How does a small helical protein hold on to a greasy patch with basic edges? The target, a glycosyltransferase family 4 protein from Actinospicaceae, offers tryptophan, methionine, leucine and alanine side chains bordered by arginines, so a binder must cover nonpolar surface while accommodating charge.

Target sequence: MRIAMVSAHYAPFAGGVESHVEEIAKRLAERGEAVEVLTHHDSPGLPDTETREGVLVRRYKVPVNSRHFGVSPAVWATLLRHRGRYDVVHAHGYHSAAPLAAAMAGASPMVFTPHYHGTGHSPLRKAIHIPYRAAGAAIAARSQRIICVSRAEADLFLTHFPSARPRVTVIPNGVDLGRITAARPFPDVEAVVITGGRLESYKQVDRIVEAMALTPPGLRLVVTGDGPERGRLEALADERAVRDRVSFIGRVQTDPLYRWYASAEVFCSMSSNEAMPVTILELLAAGARVVASDIPAHRDIRERTAGAITLVPLDADPGVLARALERAVKAAPAPAQRIPTWDEVTTQTLDVYRDVTSAVAVA

Starting binder, 70 residues: DEDIEKAVEEAKKLIKEKLKENKESAMAVFVDAAQDIFKRTDPDEAEKAGIELYEYFFDLMEEADDDDDD

A model of the two together, with the target as the first chain:
Amino acid sequence: MRIAMVSAHYAPFAGGVESHVEEIAKRLAERGEAVEVLTHHDSPGLPDTETREGVLVRRYKVPVNSRHFGVSPAVWATLLRHRGRYDVVHAHGYHSAAPLAAAMAGASPMVFTPHYHGTGHSPLRKAIHIPYRAAGAAIAARSQRIICVSRAEADLFLTHFPSARPRVTVIPNGVDLGRITAARPFPDVEAVVITGGRLESYKQVDRIVEAMALTPPGLRLVVTGDGPERGRLEALADERAVRDRVSFIGRVQTDPLYRWYASAEVFCSMSSNEAMPVTILELLAAGARVVASDIPAHRDIRERTAGAITLVPLDADPGVLARALERAVKAAPAPAQRIPTWDEVTTQTLDVYRDVTSAVAVA
Amino acid sequence: DEDIEKAVEEAKKLIKEKLKENKESAMAVFVDAAQDIFKRTDPDEAEKAGIELYEYFFDLMEEADDDDDD
Repeated sequence: MRIAMVSAHYAPFAGGVESHVEEIAKRLAERGEAVEVLTHHDSPGLPDTETREGVLVRRYKVPVNSRHFGVSPAVWATLLRHRGRYDVVHAHGYHSAAPLAAAMAGASPMVFTPHYHGTGHSPLRKAIHIPYRAAGAAIAARSQRIICVSRAEADLFLTHFPSARPRVTVIPNGVDLGRITAARPFPDVEAVVITGGRLESYKQVDRIVEAMALTPPGLRLVVTGDGPERGRLEALADERAVRDRVSFIGRVQTDPLYRWYASAEVFCSMSSNEAMPVTILELLAAGARVVASDIPAHRDIRERTAGAITLVPLDADPGVLARALERAVKAAPAPAQRIPTWDEVTTQTLDVYRDVTSAVAVA
Repeated sequence: DEDIEKAVEEAKKLIKEKLKENKESAMAVFVDAAQDIFKRTDPDEAEKAGIELYEYFFDLMEEADDDDDD
């Protein structure tokens, strides 16, 4: 099957959407599908075209104007010019112009994964005035199938686009179970709470840093990743006199990252919103306990786990979070959790592609 | 080419009319017009004209959504 995936960003750019696309795309290619990713130059020194793990990646210049939400009109023109070249077009990210570009190219059959986490709170989106409600309705109407990555995402999406209900299915995110379980913990690493990802304000890592000031001196926090909040978080750790117990380790390659996951007793996330946090699934697969904010995506995961996740109110004071972290570090190891794998996710995604291509062939 | 320019201007007019009725109808008109432009013999001129129409439609959709965003 000839598959085009359209995403504003792609590996090596760090992000949840980009990782999701990469994990599925490379596994489709491993199964013998012809996979192309249409994306952008978002990191220095990348070629216009390359093959990554069997996936043909085409990169376009990031537009100089913000009106396209970082998606080049050349992506649209490529899809339109080559409209007969692909058996399916799969567009990712409602909060970028990538699904809109695919819809505007008349892509058919079109599969749409929104990664939907709400309306209108991005300052960038406000600044560039992209039409969200009209665009969302048009994208949904032109999609043969819509894949949401959680029940919480599907429910939120269908609140805003209820006519899409017959075309919505849920395929959760997965983990690389073999690679995670093969990772060896670092020697001499004990009593570690880990957090991270892209350090954006909605992750609320500052809440975790503040809680550390109310924990015993033996408890340590490891913050993975980087982002605009890093400088402020470092300053906060100094201000709260916990800098000696909080390590900001930056962006870490996958294998060392999984060693950190194997070393950590607890993962903590105080995110204000998530569609389907892959990192929680990865830490559960590594055998860690999770302390997480009480949001719909985290409740969905908790419902499928055997007591490995403690939910904390999103507005909890630092003492409540500190006590939850202490209890989780002291707790007996969590029971093994059944976590979806990326291979299972890929199988379900390919089944969706077969459904939409079969429907076109009958018509 | 003069035929491409005329096709673009006719498409812009029809898209604007359809957008007042229904945004999905305007999208369908845009897709049809863009496909017609890309069937022309000069691929580089077809792409330039198509991108002009793309930019026009994008602006028009943005304006309409601002009006309805209350």

The structures and binding effects described here are computed, and should be read as plausible estimates rather than measurements. Each candidate is compared with the template, the best design so far, whose second and third helices form most of the interface.

## Candidate 1: V31S+D65E

Binder V31, in helix 2, touches target M104 and G106. Loop residue D65 touches target P131 and hydrogen-bonds to the backbone of Y132, R133 and A134. The candidate is expected to be a weaker binder and is set aside. Its placement is uncertain; lost nonpolar contact or an overlong acid could be responsible.

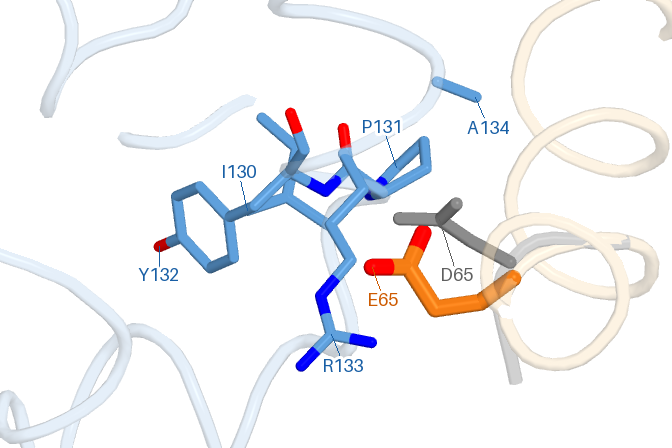
D65E overlaid on the template pose near target P131 to A134, with old side chains gray, new ones orange and target residues blue. Each close-up shows one of several predicted models, with close polar atoms joined by dashes; the discussion ignores those that don't recur across predictions.

## Candidate 2: F30Y+F38Y

In binder helix 2, F30 meets target W76 and M104, and F38 meets W76, A77, L80 and R81. Weaker binding is expected, so the template stays. No reliable pose emerges. Either added hydroxyl may be costly to bury.

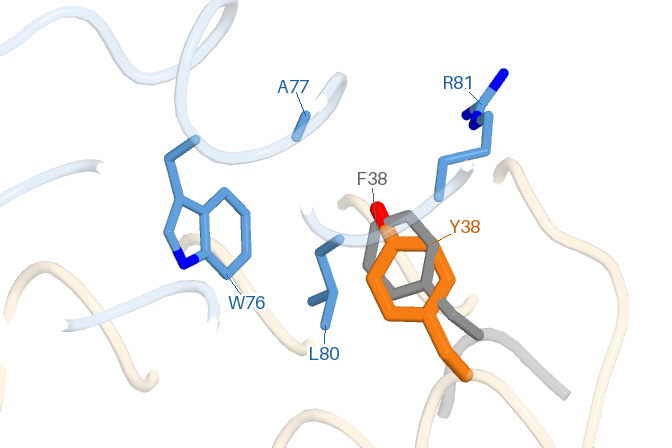
F38Y beside target W76, A77, L80 and R81.

## Candidate 3: E47Q

Binder E47, in helix 3, rests against target A77 and forms a salt bridge with R81. This too is expected to be a weaker binder and is dropped. Q47 keeps the A77 contact and hydrogen-bonds to R81, while binder D65 gains contact with target R133. The neutral amide probably cannot make up for the lost charge pairing.

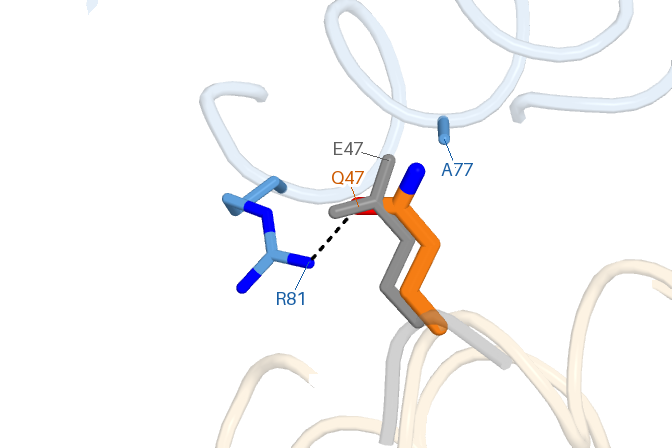
E47Q with target A77 and R81.

## Candidate 4: E24L+M27F

Both positions lie in binder helix 2, where E24 grazes target A141 and M27 contacts M104 and A138. The result is expected to be a stronger binder and becomes the template. L24 lies against target A138, and F27 keeps the methionine's partners while adding L100, A103 and R142. Fuller nonpolar coverage plausibly helps, though neither replacement can be credited alone.

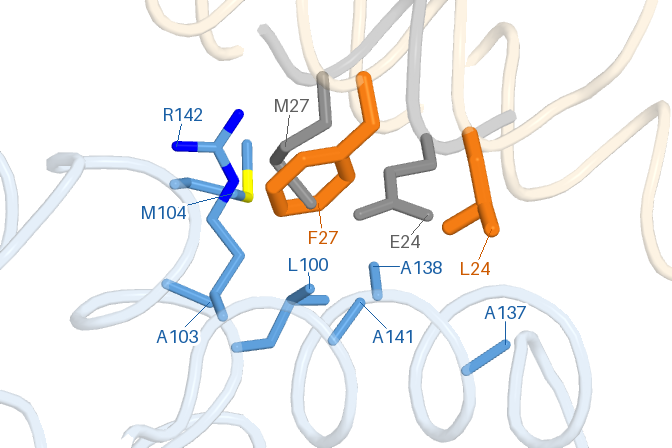
E24L+M27F among target L100, A103, M104, A138 and R142.

## Candidate 5: G50Y

Binder G50, in helix 3, only brushes target W76. A much weaker binder is expected, and the replacement is discarded. The complex cannot be modelled with confidence, perhaps because there is too little room for a ring.

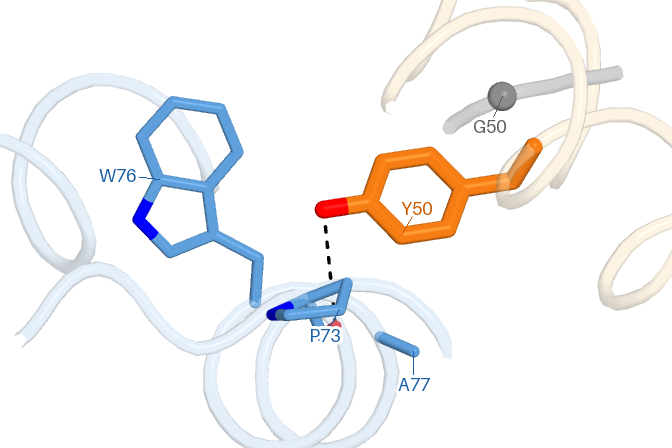
G50Y near target P73, W76 and A77.

## Candidate 6: Y54T

Binder Y54, in helix 3, spans target H68, P73, W76 and M104. With threonine, binding is expected to be far weaker, and tyrosine stays. The pose is unresolved, but a short, branched side chain presumably cannot cover the same surface.

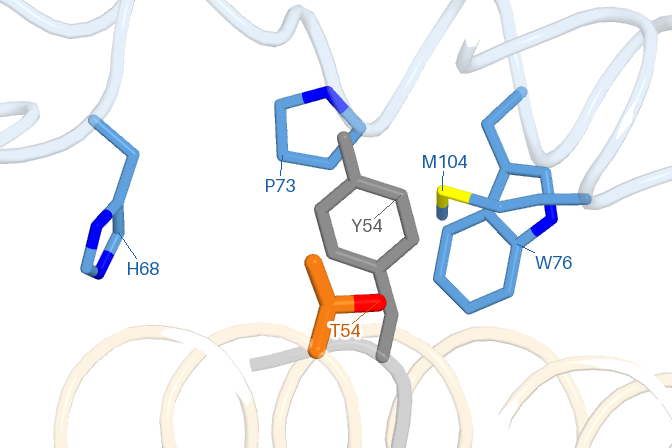
Y54T with target H68, P73, W76 and M104.

## Candidate 7: E47Y+Y54E

These replacements alter binder E47, which contacts target A77 and pairs with R81, and the ring of Y54, which touches H68, P73, W76 and M104. The candidate is expected to bind much more weakly and is not kept. It has no dependable pose. Removing the salt bridge and putting charge against nonpolar surface could each contribute.

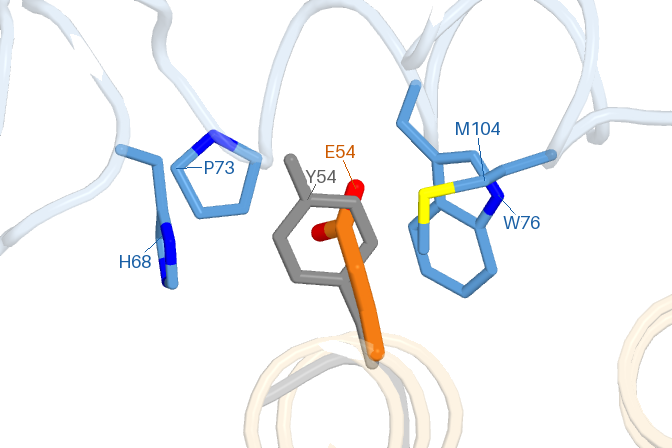
Y54E overlaid on the template pose near target H68, P73, W76 and M104.

## Candidate 8: F38L

Binder F38 sits against target W76, A77, L80 and R81. Leucine is expected to give a far weaker binder, leaving the template unchanged. Although the pose is uncertain, the result suggests that nonpolar character alone is insufficient here.

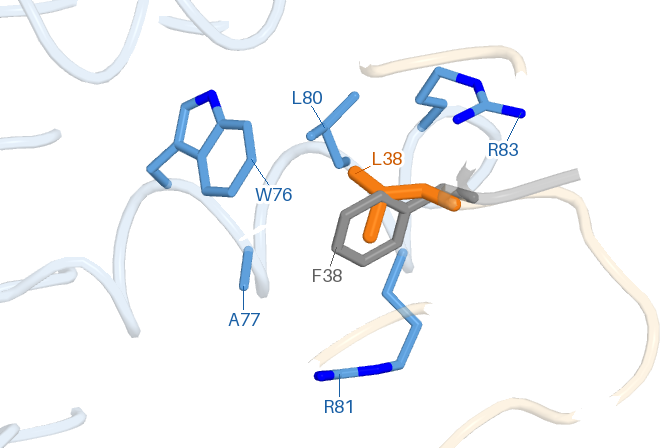
F38L overlaid on the template pose near target W76, L80 and R81.

## Candidate 9: F38I

Isoleucine now replaces the same binder ring beside target W76, A77, L80 and R81. Much weaker binding is again expected, and phenylalanine is retained. No trustworthy arrangement is found. Both aliphatic side chains probably lack the ring's reach and flat face.

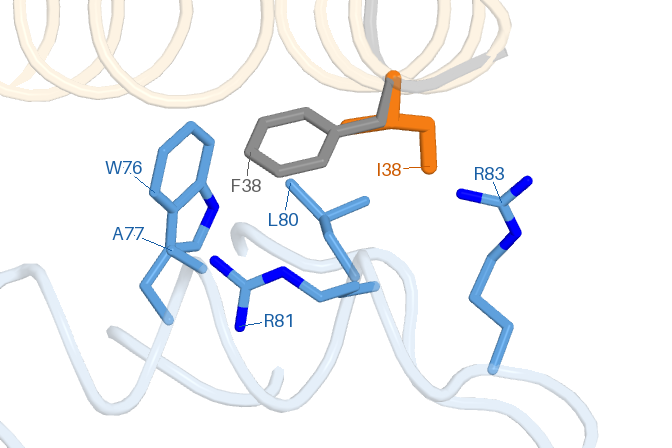
F38I overlaid on the template pose near target W76, L80 and R81.

## Candidate 10: Y54A

Alanine trims binder Y54, the partner of target H68, P73, W76 and M104, to a methyl group. This candidate is expected to be a much weaker binder and is abandoned. Its position is poorly defined. As with threonine, the likely cost is lost aromatic coverage.

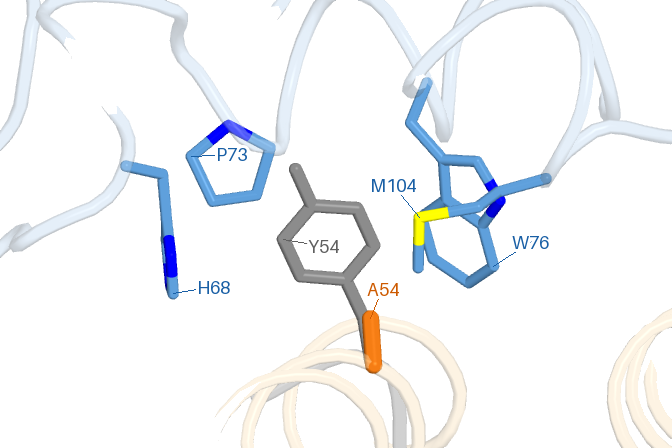
Y54A overlaid on the template pose near target H68, P73, W76 and M104.

## Candidate 11: F57W

Binder F57, in helix 3, leans on target M104. The tryptophan version is expected to be a stronger binder and is carried forward. W57 itself only skims M104. Binder F58 gains target V71, while binder F27 and V31 lose target L100 and R142, respectively. These contacts do not explain the gain.

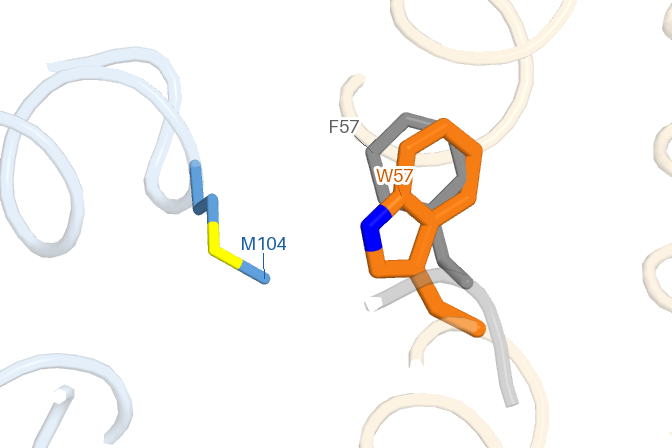
F57W beside target M104.

## Candidate 12: G50Y

Tyrosine is tried on the new template at binder G50, still in marginal contact with target W76. Binding is expected to be far weaker, so glycine remains. Y50 reaches target V71, P73, W76 and M104, but the pose shifts. Binder L24, F27 and F30 lose target A138, A103 and W76, respectively, despite new contacts that include a salt bridge from binder E47 to target K61. The ring seems to fit only by displacing the binder.

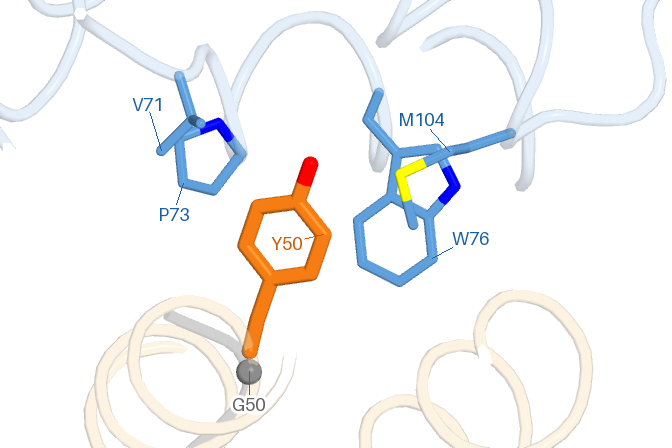
G50Y near target V71, P73, W76 and M104, with the old binder overlaid on the new pose.

## Candidate 13: Y54A+E55Y

Binder Y54 now contacts target H68, V71, P73, W76 and M104 and hydrogen-bonds to the V71 backbone. Its neighbor E55 hydrogen-bonds to target H68. Together the replacements are expected to make a much weaker binder, and the template stands. A54 scarcely reaches target M104, Y55 rests on H68, and binder F58 loses target F69. Given candidate 10, removing the Y54 ring is the likely cause.

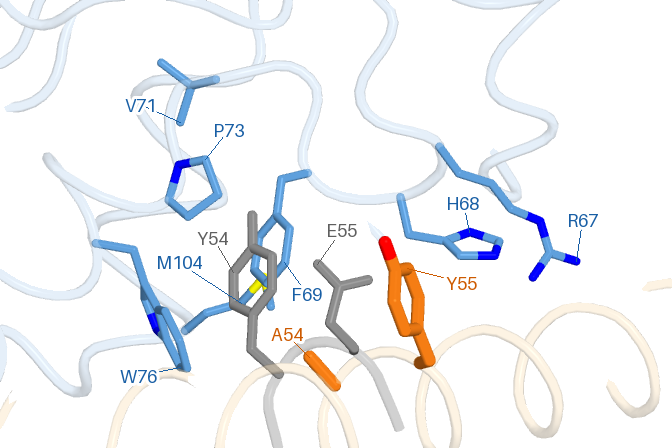
Y54A+E55Y with target H68, V71, P73, W76 and M104.

## Candidate 14: P43Y+E55D

In helix 3, binder P43 lightly touches target R81, and E55 hydrogen-bonds to target H68. A far weaker binder is expected, and neither replacement is adopted. Without a credible pose, added bulk at 43 and shorter reach at 55 are both possible explanations.

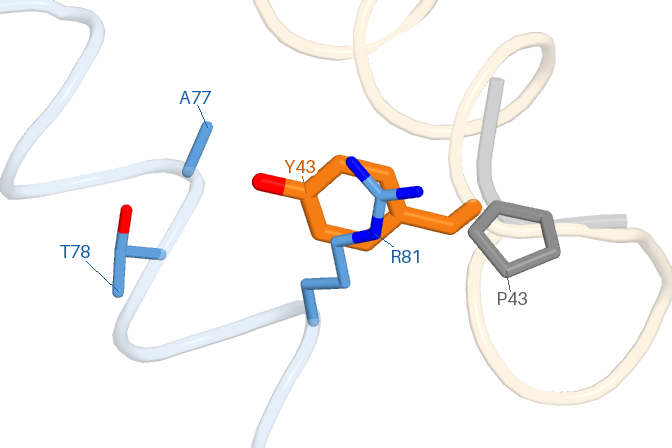
P43Y overlaid on the template pose near target A77, T78 and R81.

## Candidate 15: E55Y

Here only binder E55, the hydrogen-bond partner of target H68, changes. The candidate is expected to be a stronger binder and becomes the template. Y55 and binder I51 both gain contact with target P73. Binder Y54 loses target H68, touches S72 and moves its backbone hydrogen bond from V71 to S72, while binder Q35 loses one to target G106. Better enclosure of the proline may account for the gain, which also supports attributing candidate 13's decline to Y54A.

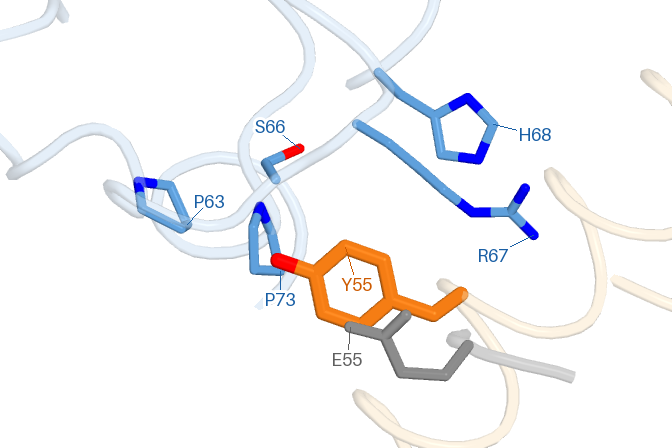
E55Y with target R67, H68 and P73.

## The resulting design

The best design carries E24L+M27F+E55Y+F57W. It has a confidently modelled interface and is expected to be a far stronger binder than the start.

Final sequence: DEDIEKAVEEAKKLIKEKLKENKLSAFAVFVDAAQDIFKRTDPDEAEKAGIELYYYWFDLMEEADDDDDD

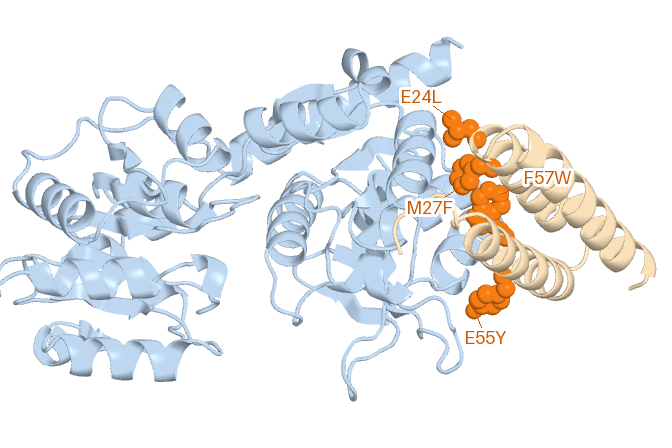
The final complex, with the target pale blue, the binder pale orange and replaced side chains as orange spheres.

The predictions favor aromatic coverage of the target's nonpolar patch. Binder F38 lies over target W76 and L80, and binder Y54 spans target P73, W76 and M104; smaller side chains fare much worse at both. Binder F30 and F58 add to this core, although F30 is never changed alone and F58 is untested. The models also favor the L24 and F27 pair near target A138, tyrosine at 55 beside target P73 and, for unclear reasons, tryptophan at 57.

At the edge, they prefer an acid at binder position 47 facing target R81. The changes to avoid, on these predictions, are neutralizing that acid, removing the rings at 38 or 54, and putting a bulky ring in place of binder G50.